The target was an acyltransferase from Gammaproteobacteria, or possibly a single domain of that enzyme. Its site lay toward the C-terminus, where short strands and loops presented hydrophobic side chains, basic residues and exposed backbone to an antibody Fv. All structures and binding effects described here were computed, and experiments would be needed to confirm them.

The target sequence was: MLIYKIKGRLRALYYNFTRKLSIRILGSNPKIFGAKYMKMTNCSIGDNCWIQAVAKYKTQNFTPEIIFGENVMMSCNVHISAVKKIDIGDNVLLGSNIYIGDHSHGSTRPAKYEAQIPPAFRDLDDIAEIKINDNTWVCDNVVILAGTFVGKGSIIAANSVVKGHFEENSLIAGNPARFIRKLTNG

The starting antibody was: VH: QVQLQQWGAGLLKPSETLSLTCAVYGGSLSNDFWSWIRQPPGKGLEWIGEIFHGGFTNYNPSLKSRVTISVDTSKNQFSLKLSSVTAADTAVYYCARARITDRGINIDNWGQGTLVTVSS VL: DVVMTQSPLSLPVTPGEPASISCRSSQSLKNSEGNDNLDWYLQKPGQSPQLLIYLVSNRFSGVPDRFSGSGSGTDFTLKISRVEAEDVGVYYCMQILQTPPTFGQGTKVEIK

Predicted starting complex, target first:
């Protein structure tokens, strides 16, 4: 355990220097692409995380942003992919096996769907910003889709697929995810 | 099937700390809310508080200053401590699971209950 | 706190006849999506409470179809179409939409 922590801190120092980030500890096998479009403040990142800000895809050009607030912590196998904006607030805890993406391969709206084009050849579409506000807990195996807004102090239960707007202090669960109850009445 | 078994001291003196433990069988503590609820003899049910796996706790405001709910993941157990008890704390205490589904959250499983008597 | 008020508090019944229990909340139990969040429990003599109906009208697993729930907003009803001897006990409505979750006072159903 101590050796693992030392390696994680050394790896974080290397990536902080080469990519101009602020990572406290960085797990093994990181994939961090497009770091010039990222902002991190004292973040902890587990093993096998894949964080990418995509500025160019085939002939498409984007100006992506990925913003992590102070003390964001993510566990293992987290995949974050942005072509527009993903904003994760202070003290957000991300579990393991999470996907967060602000786009799709082509549009899935019936009026725009082009079934005869293979998905890998389609342009990126259905692009909408994602905001996960401060002190939110995103449990294991959660998928967060384009356009999602989650208010501060919320909990997204494990195995949820989340799209839409959720107020602060909400318990959010399901596929498709729904508001379940308020966690605190203040 | 999830089953809850609970235990703890059933007779207390005023000012002591009530301490109860609930063991979870046939399931994991993860991803649900785990609750304590009490019932004074011959009276209705009062929710005490809950814990979500990983340490989020929420307590009844009427009891908040005296209540601690904690989890021991290695034993698959959660516990209740209620400090500074009085005769008004005499009740049957239940542990329970509030299960999260894609349809909602419901208290769907209860322990057998433990009568705690606080002597006057 | 959301106050849950049940009526009647005591309900003697003749076996085979219907029974109806009312629950009224001090605040609407509709969530932000317009869905009502109200559960019903039965506590048989000497036993722990057991879930009967969740989210107003959904029977929990193993609950006979003679139990049904209805209502919206602040007014809810549990009905037993034909009461059986095993149905005796205290019935509670409960809300878990807001903290703290709260129960009604209970309705004691007993055989005449």
């Amino acid at each position: 355990m101590l050796i693992y922590k030392i390696k994680g801190r050394l790896r974080a120092l290397y990536y902080n220097f080469t990519r101009k980030l602020s990572i406290r500890i960085l797990g093994s096998n990181p994939k961090i692409f497009g770091a010039k479009y990222m902002k991190m403040t004292n973040c902890s990142i587990g093993d096998n995380c894949w964080i990418q800000a995509v500025a160019k895809y085939k002939t498409q050009n984007f100006t992506p942003e990925i913003i992590f607030g102070e003390n964001v912590m993510m566990s293992c196998n987290v995949h974050i992919s942005a072509v527009k904006k993903i904003d994760i607030g202070d003290n957000v805890l991300l579990g393991s096996n999470i996907y967060i993406g602000d786009h799709s391969h082509g549009s899935t709206r019936p009026a725009k769907y082009e079934a005869q084009i293979p998905p890998a050849f389609r342009d990126l579409d259905d692009i909408a910003e994602i905001k996960i506000n401060d002190n939110t807990w995103v449990c294991d195996n959660v998928v967060i889709l384009a356009g999602t807004f989650v208010g501060k102090g919320s909990i997204i239960a494990a195995n949820s697929v989340v799209k839409g707007h959720f107020e602060e202090n909400s318990l959010i669960a399901g596929n498709p995810a729904r508001f379940i109850r308020k966690l605190t009445n203040g | 099937q999830v089953q809850l078994q609970q235990w703890g001291a059933g007779l207390l003196k005023p000012s002591e700390t009530l301490s109860l433990t609930c063991a979870v069988y046939g399931g994991s503590l993860s991803n649900d809310f785990w609750s304590w609820i009490r019932q004074p003899p011959g009276k209705g049910l009062e929710w005490i508080g809950e814990i979500f796996h990983g340490g989020f706790t929420n307590y009844n405001p009427s009891l908040k200053s005296r209540v601690t709910i904690s989890v021991d993941t290695s034993k698959n157990q959660f516990s209740l401590k209620l400090s500074s008890v009085t005769a008004a704390d005499t009740a049957v205490y239940y542990c329970a699971r509030a299960r999260i589904t894609d349809r909602g959250i419901n208290i769907d499983n209860w322990g057998q209950g433990t009568l705690v008597t606080v002597s006057s | 706190d959301v106050v849950m008020t049940q009526s009647p508090l005591s309900l003697p019944v003749t076996p085979g006849e219907p029974a109806s229990i009312s629950c009224r909340s001090s605040q609407s139990l509709k969530n932000s999506e317009g869905n009502d969040n109200l559960d019903w429990y039965l506590q048989k003599p000497g036993q722990s409470p057991q879930l009967l109906i969740y989210l107003v009208s959904n029977r929990f697993s193993g609950v006979p179809d003679r139990f049904s729930g209805s209502g919206s907003g602040t007014d809810f009803t549990l009905k037993i179409s034909r009461v059986e001897a095993e149905d005796v006990g205290v019935y509670y409505c409960m809300q878990i939409l807001q903290t703290p979750p709260t129960f009604g006072q209970g309705t004691k159903v007993e055989i005449k």

Residues were numbered sequentially along each chain, and those not marked heavy or light belong to the target. At the start, the heavy chain covered W137, C139, I155 and L171, while both chains met the stretch from R178 to L183. Each mutant was compared with its parent, the best design up to that point.

The first mutation, heavy G54T, replaced a CDR-H2 glycine that had no consistent contact with the target. Due to this change, the predicted interaction was severely undermined. The mutant could not be placed reliably on the target. Glycine permits backbone angles that a β-branched threonine resists, so the loop may have been strained.

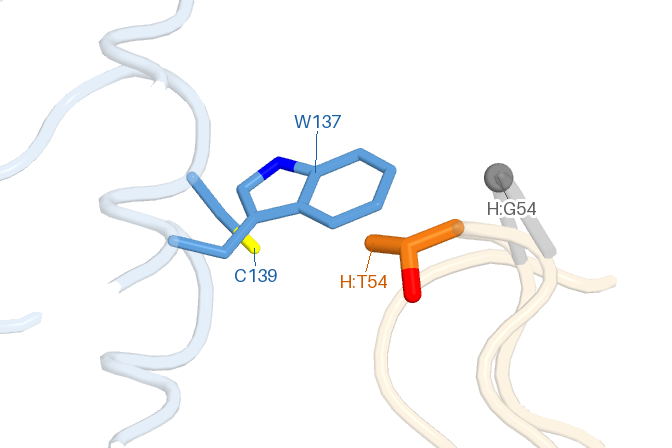
Heavy G54T is shown with W137 and C139, with the old residue in gray, the new one in orange and the target's residues in blue. These views use one predicted model apiece and draw its polar contacts as dashes; the text follows the consensus of the predictions, so the two can differ.

Heavy I100L altered a CDR-H3 isoleucine that rested against A157 and L171. Following the mutation, the complex showed essentially unchanged predicted binding, and the parent was retained. Leucine kept L171 and exchanged A157 for A173 and I180, suggesting that either isomer could cover this nonpolar patch.

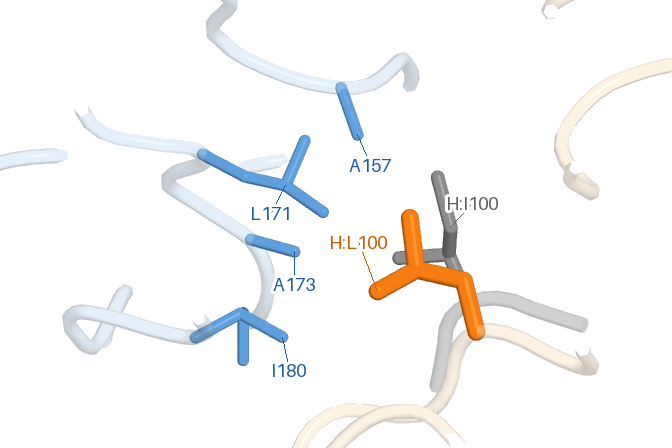
Heavy I100L is shown with A157, L171, A173 and I180.

Heavy F56Y added a hydroxyl to a CDR-H2 ring that lay against I155 and L183. Judged against the parent, the mutant's modelled hold was neither firmer nor looser, and it was set aside. Tyrosine kept both contacts and reached T184, hydrogen bonding to its backbone. However, heavy F33 and heavy N58 lost their contacts with L183, and light N31 left F179, which may have cancelled the gain.

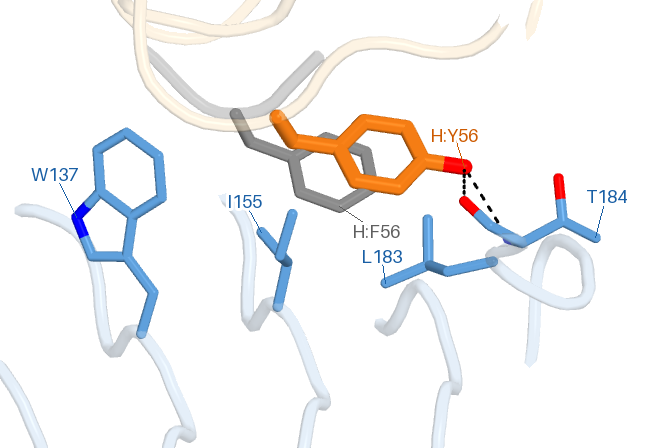
Heavy F56Y is shown with W137, I155, L183 and T184.

Heavy F52Y made the same substitution at the CDR-H2 ring touching W137, C139 and I155. This was a predicted loss for binding. No dependable bound arrangement emerged, so the reason remained uncertain, but a hydroxyl among these nonpolar neighbors may have lacked room or a hydrogen-bonding partner.

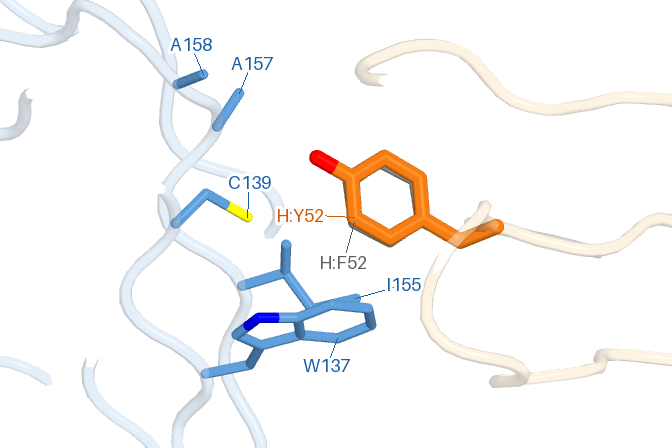
Heavy F52Y, overlaid on the parent's pose, is shown with W137, C139, I155, A157 and A158.

Light E33Q removed the charge from a CDR-L1 glutamate that leaned on R178 and hydrogen bonded to the backbone of F179. The computed interaction was largely undisturbed, and the parent stood. Glutamine still touched R178, although the bond to F179 disappeared, as did one from light T99 to L183. The negative charge apparently contributed little, despite the neighboring arginine.

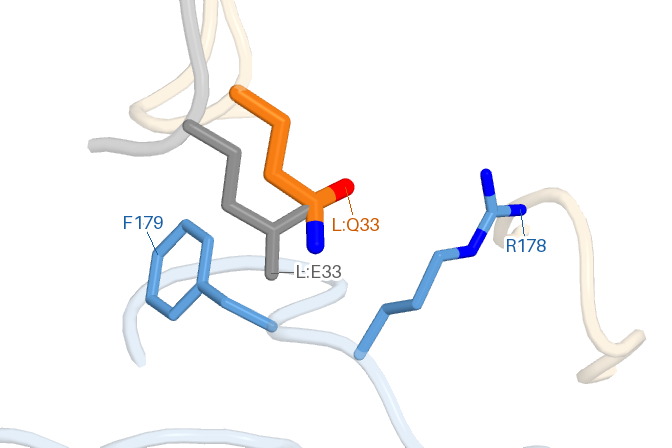
Light E33Q is shown with R178 and F179.

Heavy N58Y replaced a CDR-H2 asparagine that hydrogen bonded to the backbone of L183. Following this mutation, predicted binding was greatly impaired. The mutant had no trustworthy placement. A large ring probably could not fit where the compact amide had met the target's main chain.

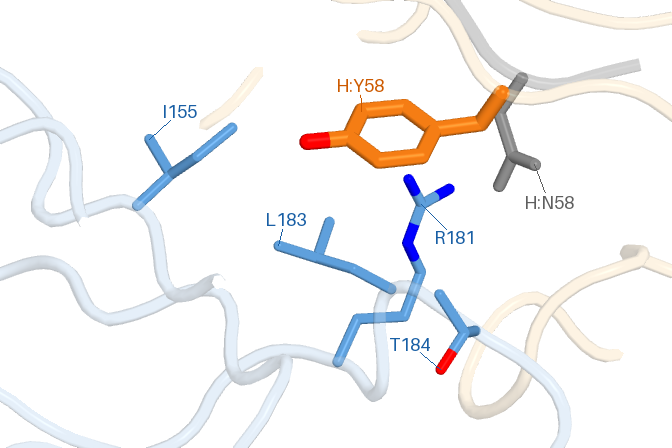
Heavy N58Y is shown with I155, R181, L183 and T184.

Heavy S30F put an aromatic ring in place of a CDR-H1 serine with no lasting target contact. Relative to the parent, the modelled hold was firmer, and this mutant became the new parent. Phenylalanine settled against A158, while heavy I100 lost touch with A157. The ring likely helped by covering nonpolar surface that serine had left unused.

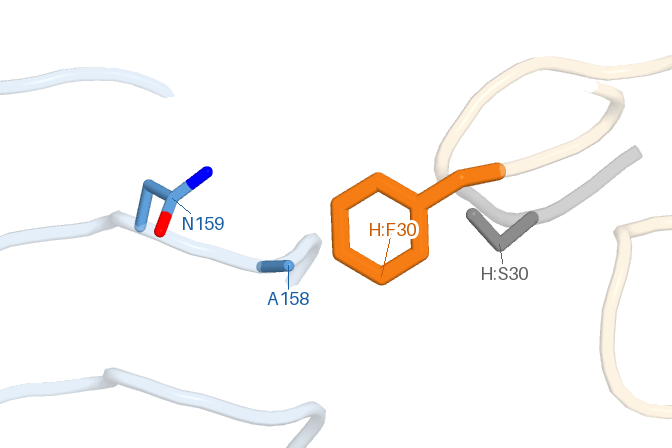
Heavy S30F is shown with A158 and N159.

Heavy I100L was then made in this parent, where the isoleucine contacted only L171. It made no real difference to predicted binding and was not kept. Leucine again reached L171, A173 and I180, so touching more residues did not in itself appear to be an advantage.

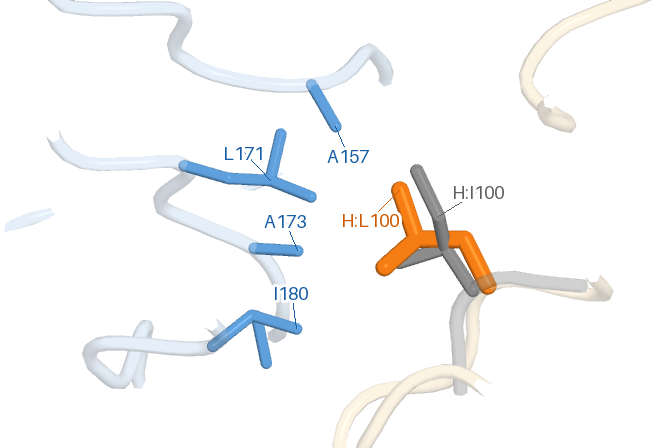
Heavy I100L, in the parent bearing heavy F30, is shown with A157, L171, A173 and I180.

Light N37G removed a CDR-L1 side chain that only grazed I180. Due to the mutation, the predicted interaction was weakened. Glycine made no regular contact, and heavy F33 lost L183. So faint an original contact hardly explained the result; asparagine may instead have supported the surrounding loops.

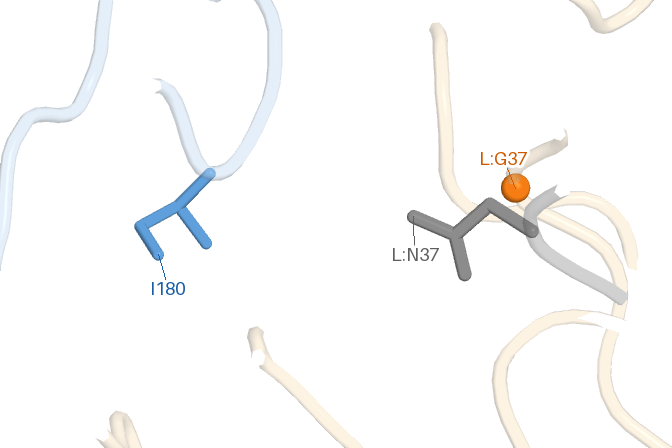
Light N37G is shown with I180.

Heavy G54T was also tested in this parent, whose glycine brushed W137. The complex showed sharply impaired predicted binding. Once more it could not be modelled with confidence, consistent with a need for glycine's small size or backbone freedom.

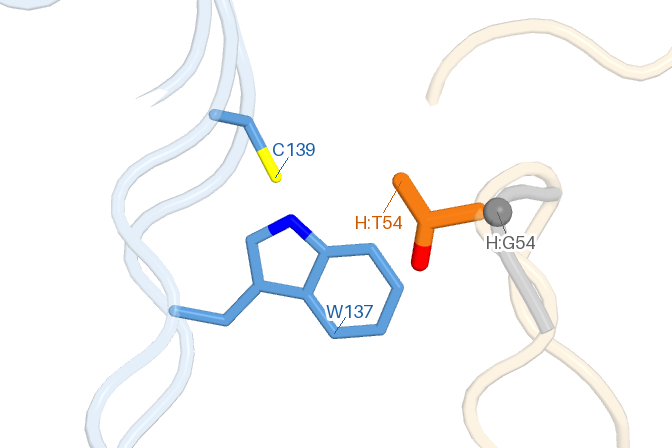
Heavy G54T, in the parent bearing heavy F30, is shown with W137 and C139.

Light I96N placed a polar amide at a CDR-L3 position where isoleucine lay against R181. Judged against the parent, the computed hold was far looser. Asparagine hydrogen bonded to R181 and light E33 gained a bond to the F179 backbone, but heavy F33 lost L183. Arginine has a long aliphatic stem, and hydrophobic contact with it was probably worth more than the new bonds.

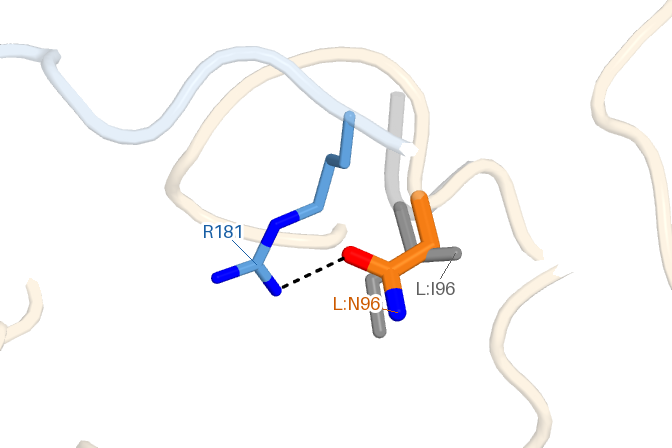
Light I96N is shown with R181.

Light S32P replaced a CDR-L1 serine that had only marginal contact with F179. This counted as a predicted gain for binding, and the mutant became the parent. Proline nestled against F179, light I96 gained a backbone hydrogen bond with R181, and light T99 made close contact with L183. Proline pairs well with aromatic rings, and its rigidity may also have steadied the loop.

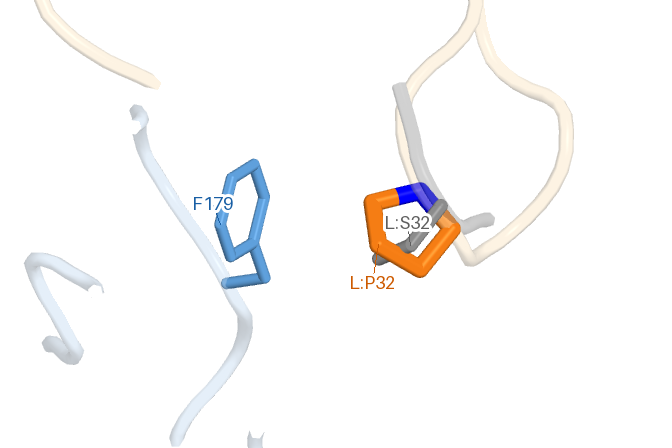
Light S32P is shown with F179.

Light T99R changed a CDR-L3 threonine that hydrogen bonded to R181 and to the backbone of K182 and L183, while resting against L183 and T184. Due to this mutation, the modelled interaction was badly undermined. Arginine touched R181, T184 and N185 but lost those hydrogen bonds and brought its positive charge close to R181. Heavy N31 and light L97 picked up contacts, whereas light I96 lost R181 and heavy F33 lost L183. Repulsion and the broken network were the likely causes.

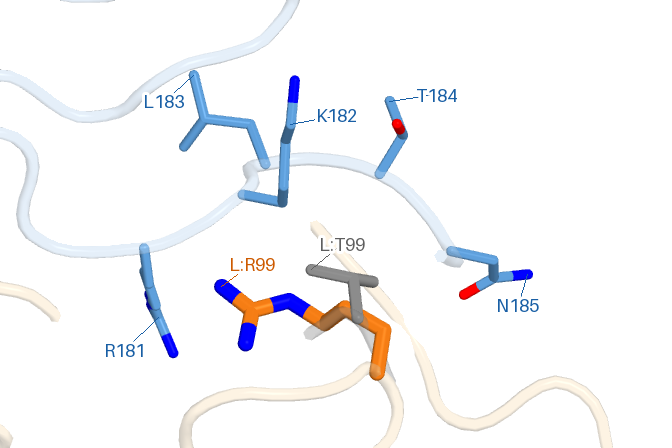
Light T99R is shown with R181, K182, L183, T184 and N185.

Heavy G54T was introduced into the proline-bearing parent, where the glycine still only skimmed W137. Following the change, predicted binding was impaired. This time threonine could be seen lying against W137, but heavy F33 and light T99 both lost their contacts with L183. Accommodating it may have distorted the loop and shifted the wider interface.

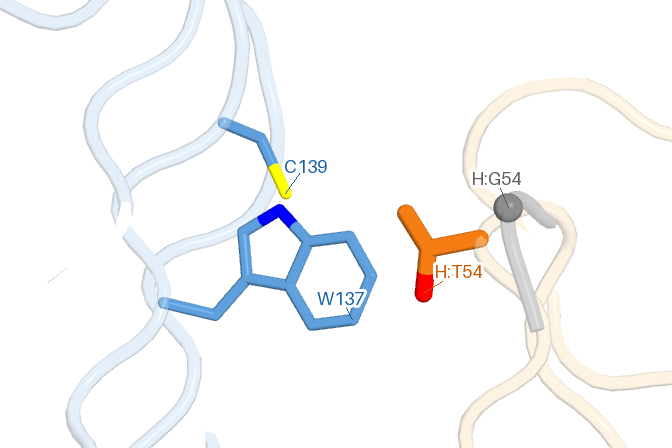
Heavy G54T, in the parent bearing light P32, is shown with W137 and C139.

Heavy D102S shortened and neutralized a CDR-H3 aspartate that by then only brushed G174, N175 and R178. Compared with the parent, the predicted hold was about the same, and the mutation was not adopted. Serine retained a faint contact with R178, suggesting that this acid had also added little.

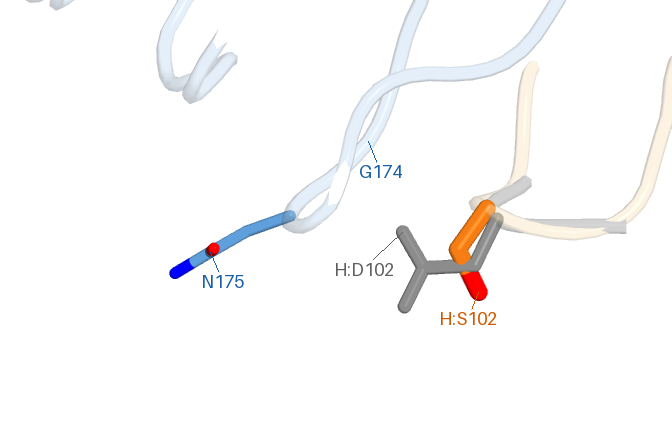
Heavy D102S is shown with G174 and N175.

The best design overall combined heavy S30F and light S32P. It was predicted to bind far better than the starting antibody, although confidence in its modelled interface was only moderate.

Its sequence was: VH: QVQLQQWGAGLLKPSETLSLTCAVYGGSLFNDFWSWIRQPPGKGLEWIGEIFHGGFTNYNPSLKSRVTISVDTSKNQFSLKLSSVTAADTAVYYCARARITDRGINIDNWGQGTLVTVSS VL: DVVMTQSPLSLPVTPGEPASISCRSSQSLKNPEGNDNLDWYLQKPGQSPQLLIYLVSNRFSGVPDRFSGSGSGTDFTLKISRVEAEDVGVYYCMQILQTPPTFGQGTKVEIK

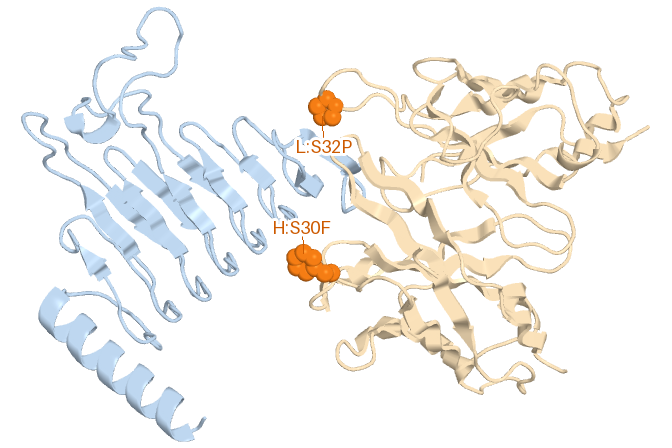
The final complex is shown with the target in pale blue, the antibody in pale orange and the side chains that differ from the start as orange spheres.

The predictions favored nonpolar rings at previously underused positions: phenylalanine at heavy 30 against A158, and proline at light 32 against F179. They favored phenylalanine at heavy 52 against W137, C139 and I155, but tolerated phenylalanine or tyrosine at heavy 56 and either isoleucine or leucine at heavy 100. Heavy F33 and heavy I105, neither of which was varied, added hydrophobic cover over L171, L183 and I180.

Along R181 to L183, the models favored a hydrophobic isoleucine at light 96 and compact hydrogen-bonding side chains at heavy 58 and light 99, alongside the untested salt bridge from heavy E50 to R181. The acids near R178, light E33 and heavy D102, each appeared dispensable. The changes to avoid, on these predictions, were a positive charge beside R181, a polar replacement for light I96, tyrosine at heavy 52 or 58, stripping the side chain from light N37, and exchanging heavy G54 for a branched residue such as threonine.